Nanobody substitutions against a Pleurocapsales growth inhibitor

Our target is a growth inhibitor from Pleurocapsales, or possibly one domain of it: MNVQRGEIIRINLNPTSGREQQGKARPCLVISNSKFNHRRKMVIVLPITNTIKPKIKTLVPLPDNLSITGSVDTEQVRNLDLSDRWWKTTGVVLDQDLTDYMVGMLTTLLSC

Our starting binder is a nanobody: DVQLVESGGGSVQAGGSLRLSCAASGKSFRIFGMGWFRQAPGKEREGVAAGLSYSPKTYYADSVKGRFTVSLDNAENTVYLQMNSLKPEDTALYYCAASNTPRNGLLDPSVYDYWGQGTQVTVSS

The predicted pose of the binder on its target:
């Protein structure tokens, strides 16, 4: 499995419950590094939503010139087993600096 | 809404220096990039220098590389332009711009959402 950090892939996130981000082919930003992804056959991801809420700082808009549109929801982190889920590459890879920013937003939820 | 206020413009002799600053203010805004543009009489507005709030990367027009330095202060939502070794050709109205979206092509004016009123820079020979 050759999924890299910063890659956007589509994943079936279902089943989910409550306020969890759902979707049978949800675009997701991979934030786990390639060594982890390969070794564990897992990915840690942030889903992308079409919801635009500029006041919510944990929803980070994607650059406009990508084939994938929307905002990265840095609150909705998932650790997923790709060997038992439908998934597909989009061919889109974000700059590492922007991926670092997304991870930084997630970490604000983990710090006191 | 976001307001951009430029300062630091003025007149200087060729070979001199000026430092421009631009502060963004307003309610519920987030800045992902800021940049400087200029427009001389009879010319189109052109990108000068720009930077990202989430990356140390900076971008410069070829005509100003090595002479101008852009920097961002994210805590103050402020961008600076240090202009050294100024030439008469640098005379223009200088505009600050800001983007509320992560962007590529930061020297392209179409990627910016907010604009300042401009500050005049005049370089005499």
């Amino acid at each position: 499995m050759n999924v890299q950090r910063g890659e956007i892939i589509r994943i079936n996130l279902n089943p989910t419950s409550g306020r969890e981000q759902q979707g049978k082919a949800r675009p997701c930003l991979v934030i786990s590094n390639s060594k982890f992804n390969h070794r564990r056959k897992m990915v840690i991801v942030l889903p992308i939503t079409n919801t635009i809420k500029p006041k919510i700082k944990t929803l980070v808009p994607l650059p406009d010139n990508l084939s994938i549109t929307g905002s990265v929801d840095t609150e909705q982190v998932r650790n997923l087993d790709l060997s038992d889920r439908w998934w597909k590459t989009t061919g889109v890879v974000l700059d590492q600096d922007l991926t670092d920013y997304m991870v930084g937003m997630l970490t604000t939820l983990l710090s006191c | 809404d976001v307001q951009l206020v430029e300062s630091g413009g003025g007149s200087v002799q060729a070979g001199g220096s000026l430092r421009l600053s631009c502060a963004a203010s307003g309610k519920s805004f987030r800045i992902f990039g800021m940049g400087w543009f200029r427009q001389a009489p009879g010319k189109e507005r052109e990108g000068v220098a720009a930077g990202l709030s989430y990356s140390p990367k900076t971008y410069y027009a070829d005509s100003v590389k090595g002479r101008f330095t852009v920097s961002l202060d994210n805590a103050e939502n402020t961008v600076y332009l240090q202009m050294n070794s100024l030439k008469p050709e640098d005379t223009a109205l200088y505009y600050c711009a800001a983007s509320n979206t992560p962007r590529n092509g930061l020297l392209d004016p179409s990627v910016y959402d907010y604009w300042g009123q401009g500050t005049q820079v005049t370089v005499s020979s």

The site, with each chain numbered sequentially, spans a lysine-bearing loop at target Pro54 to Lys57, a strand at Val60 and Pro61, a loop through Asp64 and Asn65, and Asp95 beside a helix carrying Asp97, Leu98 and Tyr101. The binder's CDR1 meets the lysine loop and strand, CDR2 covers the helix, and CDR3 reaches toward Asp64.

Every structure and binding effect we discuss is computed, not measured. Each candidate is built on the best design so far, which we call the template.

Candidate 1. Phe32 to Trp, Tyr54 to Phe, Ser55 to Gln and Pro56 to Tyr are predicted to be highly unfavorable. In the template, Phe32 lies against target Val60, Pro61 and Tyr101, Tyr54 covers target Asp97, Leu98 and Tyr101, and Ser55 hydrogen-bonds to target Asp97. Pro56 makes no regular contact. The variant cannot be placed reliably; added bulk may disturb the fit, but we cannot single out a cause.

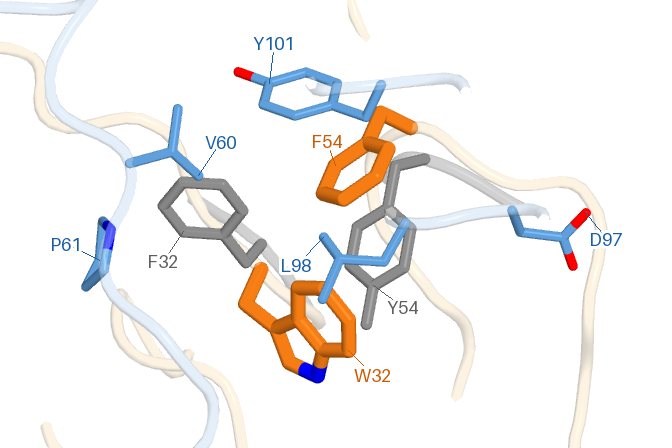
Tyr54 to Phe and Phe32 to Trp near target Val60, Pro61, Asp97, Leu98 and Tyr101, with old side chains gray, new ones orange and target residues blue. In every panel, a dashed line is a polar contact in that particular model; the text counts only contacts that most of the models share.

Candidate 2. Given Tyr54 to Phe and Thr101 to Ser, we expect binding to fall far short of the template's. Both look conservative: one removes a hydroxyl at the target helix, the other a methyl from a residue that only grazes target Pro61 to Asp64. Yet no dependable pose emerges, and the contacts do not tell us why.

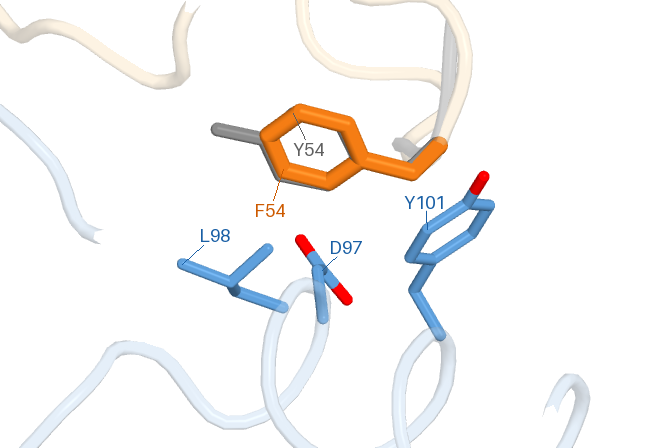
Tyr54 to Phe beside target Asp97, Leu98 and Tyr101.

Candidate 3. Arg103 to Thr, in CDR3, makes the binder bind worse in the prediction. Arginine forms a salt bridge with target Asp64, whereas the short, neutral threonine just brushes target Pro61, and the binder sits differently. We can infer that a positive partner for Asp64 helps hold the pose. Arg103 stays.

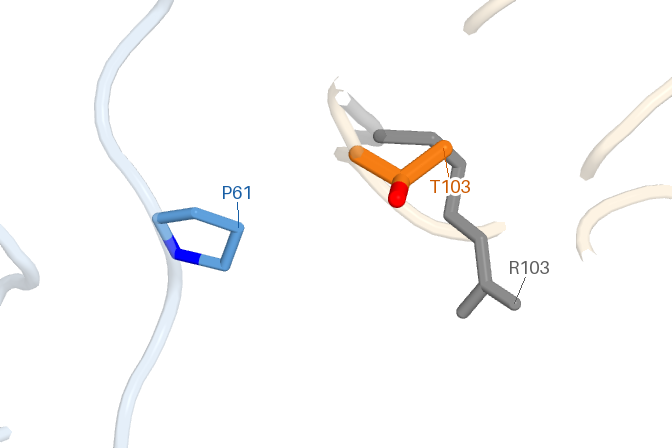
Arg103 to Thr near target Pro61.

Candidate 4. For Arg30 to Ser, Ser55 to Met, Thr101 to Tyr and Pro102 to Gly, the computed effect is strongly unfavorable. Arg30 normally hydrogen-bonds to the backbone of target Lys57 and Leu59, while Pro102 rests against target Pro61, Pro63 and Leu98. Serine has less reach, glycine loosens a loop, and methionine lacks the hydroxyl for target Asp97. Any of these could explain why the pose becomes uncertain.

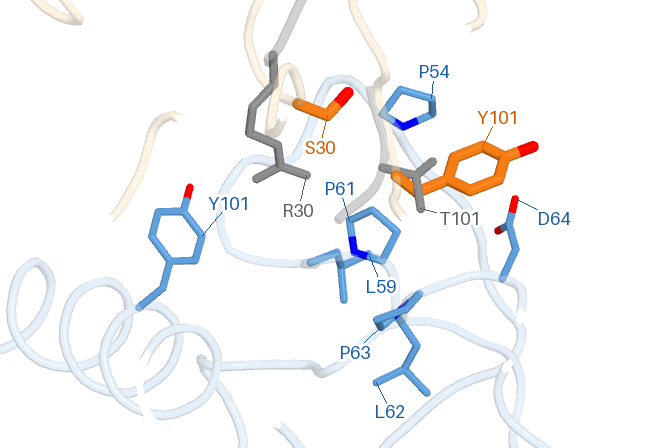
Arg30 to Ser and Thr101 to Tyr with target Pro54, Leu59, Pro61 to Asp64 and Tyr101.

Candidate 5. With Ser28 to Trp, Phe32 to Ile, Ser55 to Leu and Thr101 to Tyr, the variant is expected to trail the template by a wide margin. Large rings replace small residues beside target Lys55 and Pro61, position 32 loses its aromatic face, and target Asp97 is offered a greasy neighbor. We get no trustworthy placement to separate these effects.

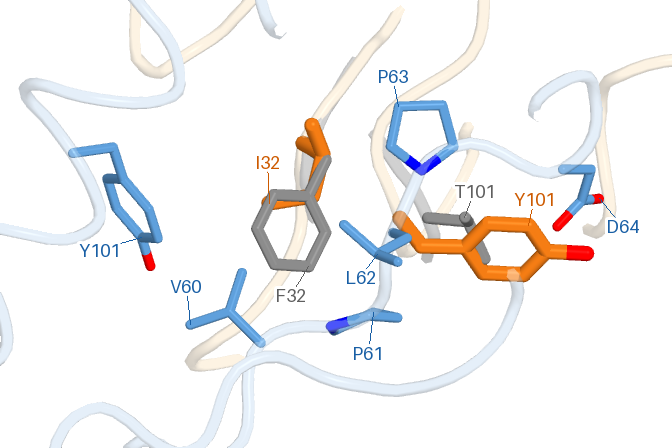
Thr101 to Tyr and Phe32 to Ile with target Val60 to Asp64 and Tyr101.

Candidate 6. Phe32 to Tyr, Tyr54 to Leu, Ser55 to Asn and Asn104 to Val make predicted binding much worse. Asn104 only skims target Asn65 and Asp95, but both aromatics flanking target Tyr101 change, one gaining a hydroxyl and the other losing its ring. That may spoil their shared hydrophobic contact, although the complex is too uncertain to show it.

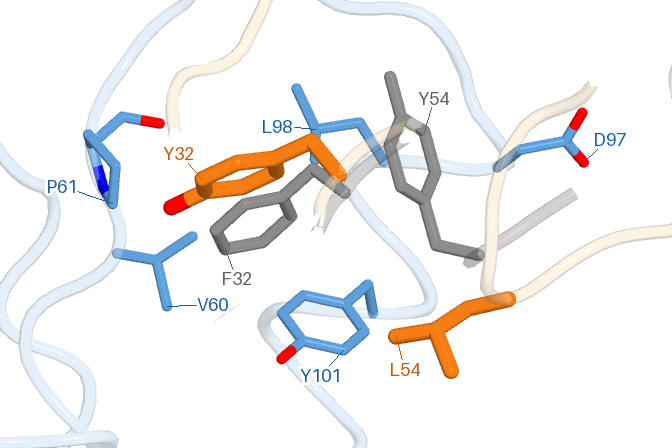
Tyr54 to Leu and Phe32 to Tyr near target Val60, Pro61, Asp97, Leu98 and Tyr101.

Candidate 7. Ser28 to Thr, Arg30 to His, Tyr54 to Arg and Arg103 to Asn come out as very unfavorable in the model. The arginines that hold the target's backbone and Asp64 both go, and a charge replaces the ring over target Leu98. No convincing pose remains. Losing the Asp64 bridge plausibly contributes, as in candidate 3.

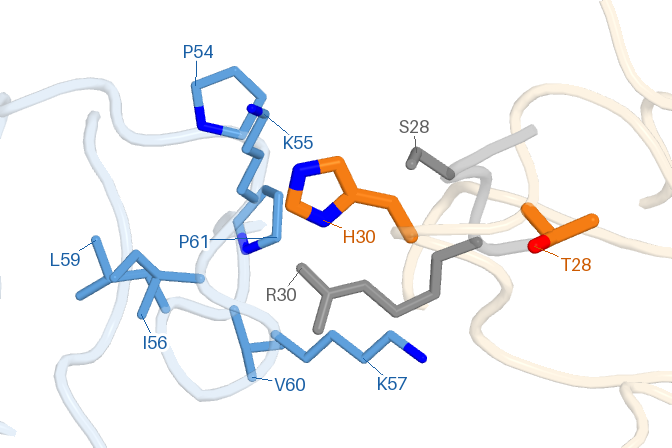
Arg30 to His and Ser28 to Thr with target Pro54 to Lys57 and Leu59 to Pro61.

Candidate 8. Given Asn104 to Thr, the variant is expected to roughly equal the template in binding. Where asparagine lightly touches target Asn65 and Asp95, threonine hydrogen-bonds to Asn65, and binder Lys57 gains a salt bridge with target Asp95. New polar contacts need not pay off, perhaps because they replace bonds to water. We keep Asn104.

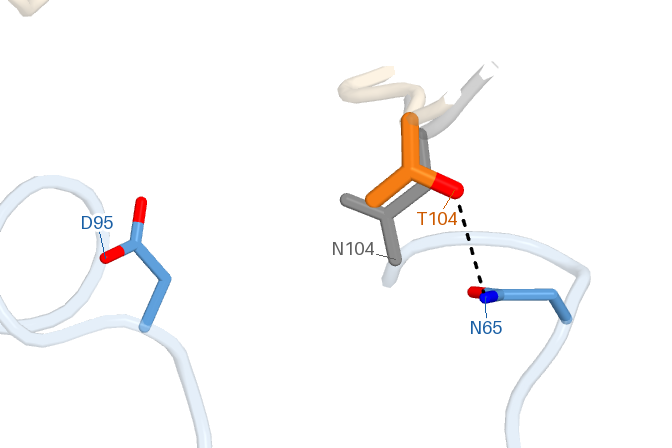
Asn104 to Thr beside target Asn65 and Asp95.

Candidate 9. Ser28 to Asn, Tyr54 to Phe, Pro102 to Asn and Arg103 to Gly leave the binder with far poorer predicted binding. CDR3 gives up both its rigid, nonpolar contact around target Pro61 and Leu98 and its charge at target Asp64. This could be why it finds no clear position, though the other two substitutions may share the blame.

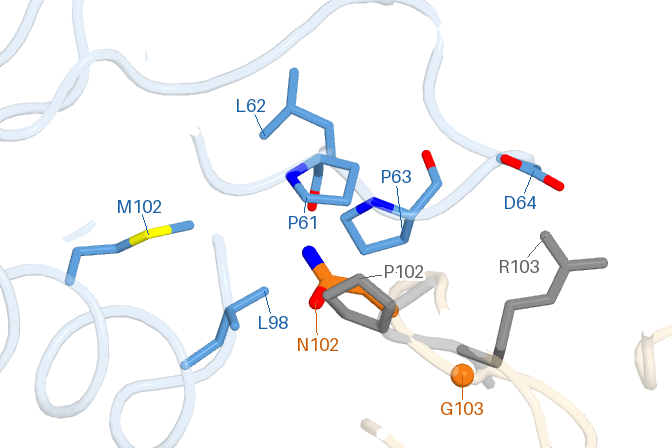
Pro102 to Asn and Arg103 to Gly with target Pro61 to Asp64, Leu98 and Met102.

Candidate 10. Ser28 to Gly with Phe32 to Ile is computed to be highly unfavorable. Glycine removes the side chain touching target Lys55. Isoleucine is hydrophobic but branched, and may not fit among target Val60, Pro61 and Tyr101 as a flat ring does. With the pose unresolved, that remains a guess.

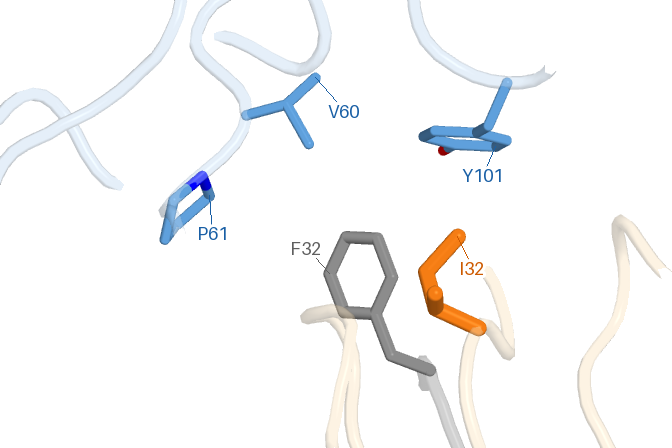
Phe32 to Ile near target Val60, Pro61 and Tyr101.

Candidate 11. With Arg30 to Val and Lys57 to Tyr on the binder, we expect binding well below the template's. Valine cannot make arginine's side-chain hydrogen bonds to the target backbone, and tyrosine cannot keep the CDR2 lysine's salt bridge with target Asp97. The binder no longer docks reliably, and this pair alone cannot tell us which loss matters.

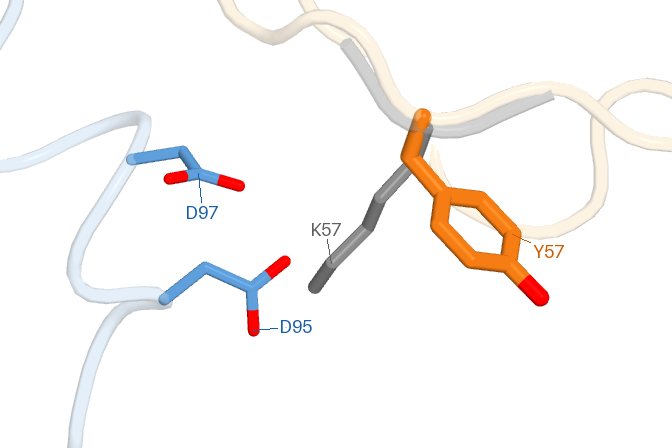
Binder Lys57 to Tyr beside target Asp95 and Asp97.

Candidate 12. Phe32 to Met and Pro102 to Ala sharply weaken modelled binding. Both original rings lie against target Pro61, and their replacements, although nonpolar, are more flexible or smaller. No firm pose is found, suggesting that shape matters here as well as hydrophobicity.

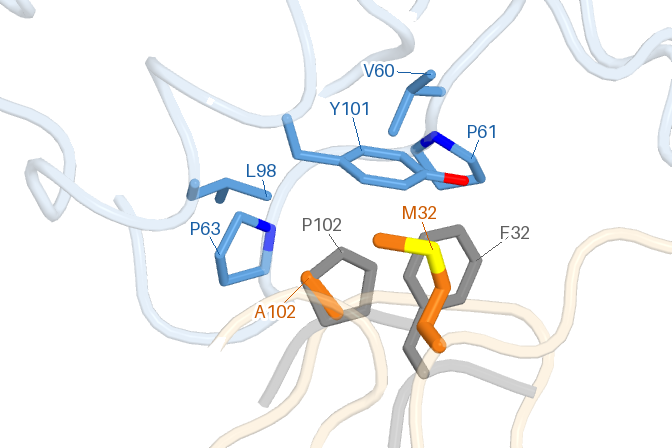
Pro102 to Ala and Phe32 to Met with target Val60, Pro61, Pro63, Leu98 and Tyr101.

Candidate 13. Phe29 to Tyr, in CDR1, has essentially no predicted effect. Neither ring makes lasting contact with the target, which may be why the hydroxyl is tolerated, although neighboring Ser28 loses touch with target Lys55. Our template is still the starting design.

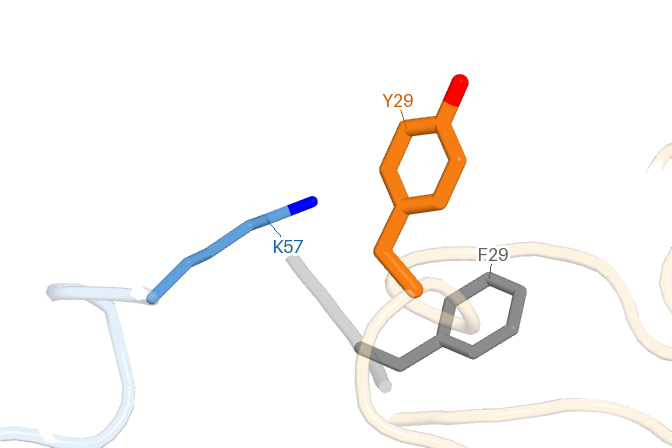
Phe29 to Tyr near target Lys57.

Candidate 14. Given Phe29 to Tyr and Thr101 to Ile, the variant is expected to surpass the template. Tyr29 again stays off the target, but Ile101 settles against target Pro61 and Asp64, which threonine only grazes. Since Tyr29 alone changes little, isoleucine probably supplies the gain, keeping threonine's branched shape while adding nonpolar surface. Both enter the new template.

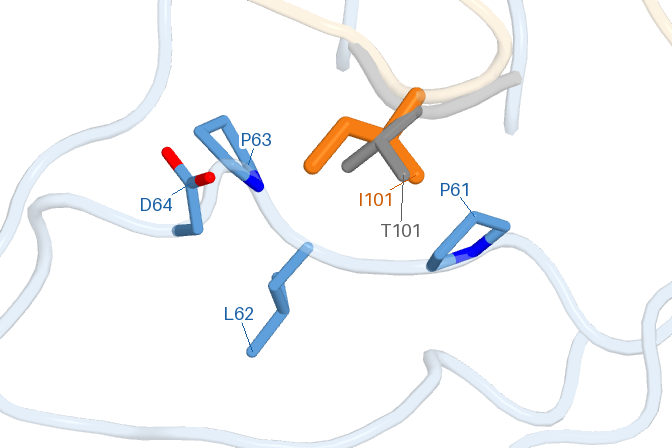
Thr101 to Ile beside target Pro61, Leu62, Pro63 and Asp64.

Candidate 15. Arg30 to Met, Tyr54 to Thr, Pro102 to Val and Arg103 to Gly make the binder bind much worse, by prediction. Together they remove the hydrogen-bonding group for the target backbone, the ring on the helix, the proline against target Pro61 and Leu98, and the charge for target Asp64. With all three loops altered and no credible pose, we cannot apportion the loss.

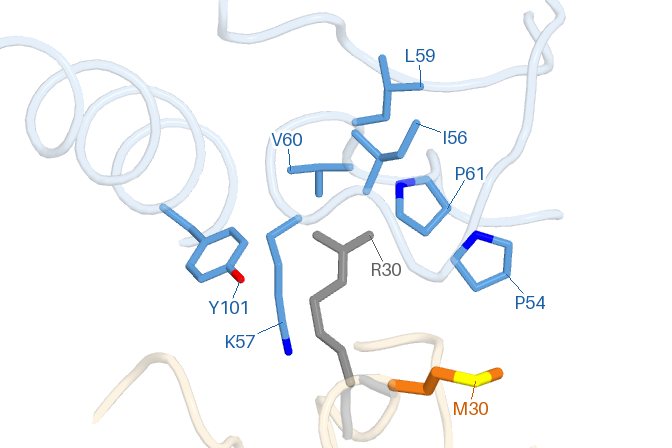
Arg30 to Met with target Pro54, Ile56, Lys57, Leu59 to Pro61 and Tyr101.

Candidate 16. Tyr54 to Ser with Ile101 to Leu is strongly unfavorable in the calculation. Serine is too small to cover target Asp97, Leu98 and Tyr101 as tyrosine does, while leucine moves the branch point beside target Pro61. The placement turns unreliable. Losing the ring seems the bigger change, but neither is tested alone.

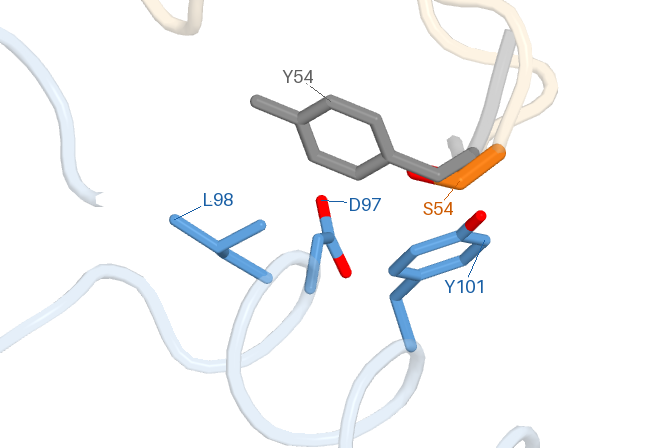
Tyr54 to Ser beside target Asp97, Leu98 and Tyr101.

Candidate 17. With Ser28 to Asp, we expect the variant to outdo the template. Serine has no consistent contact in this template, whereas aspartate lies against target Lys55. Binder Arg30 also gains contact with target Pro54 and hydrogen bonds to target Tyr101 and the Ile56 backbone. A negative charge may draw CDR1 toward this lysine-bearing loop, though no salt bridge appears. Asp28 is carried forward.

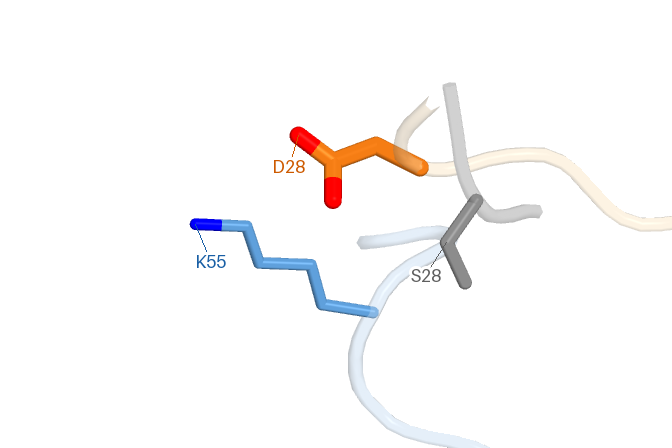
Ser28 to Asp near target Lys55.

Candidate 18. Arg30 to Val, Asn100 to Leu, Arg103 to Thr and Gly105 to Arg improve predicted binding. Arg105, at a position previously off the target, takes over the salt bridge to target Asp64, and Thr103 hydrogen-bonds to the same aspartate. This handover may explain why threonine works here but not in candidate 3. Val30 gives up arginine's hydrogen bonds yet still leans on target Lys57, while binder Lys27 gains a backbone hydrogen bond to that residue and Tyr29 now meets target Pro54 and Lys55. Leu100, like asparagine, only brushes target Pro61. We keep all four, without crediting any one.

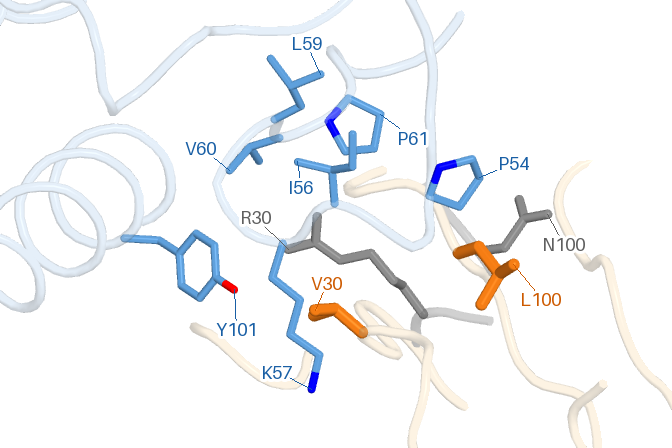
Arg30 to Val and Asn100 to Leu with target Pro54, Ile56, Lys57, Leu59 to Pro61 and Tyr101.

Candidate 18 is our best design, with a confidently modelled interface and predicted binding far better than the start's. It carries Asp28, Tyr29, Val30, Leu100, Ile101, Thr103 and Arg105: DVQLVESGGGSVQAGGSLRLSCAASGKDYVIFGMGWFRQAPGKEREGVAAGLSYSPKTYYADSVKGRFTVSLDNAENTVYLQMNSLKPEDTALYYCAASLIPTNRLLDPSVYDYWGQGTQVTVSS

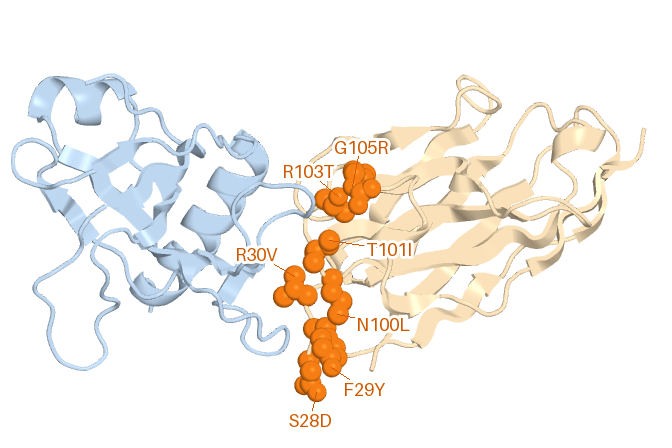
The final complex, with the target pale blue, the binder pale orange and side chains that differ from the start as orange spheres.

So what does this target want? The predictions favor shaped, hydrophobic side chains across its Val60, Pro61, Leu98 and Tyr101: aromatics at binder positions 32 and 54, isoleucine at 101 and proline at 102. Around these, they favor partners for the target's aspartates: Ser55 for Asp97, binder Lys57 for Asp95 and Asp97, Asn104 for Asp95, and a CDR3 arginine for Asp64, at 103 or at 105 with Thr103 alongside. Along the target's lysine loop, they favor an acidic residue at binder position 28 and accept Tyr29 and Val30 beside it.

They argue against leaving target Asp64 without a positive partner, and against counting on an extra hydrogen bond alone. Every candidate altering binder Phe32, Tyr54, Ser55, Lys57 or Pro102 is predicted to bind far worse, so these are best left in place, though none is ever changed by itself.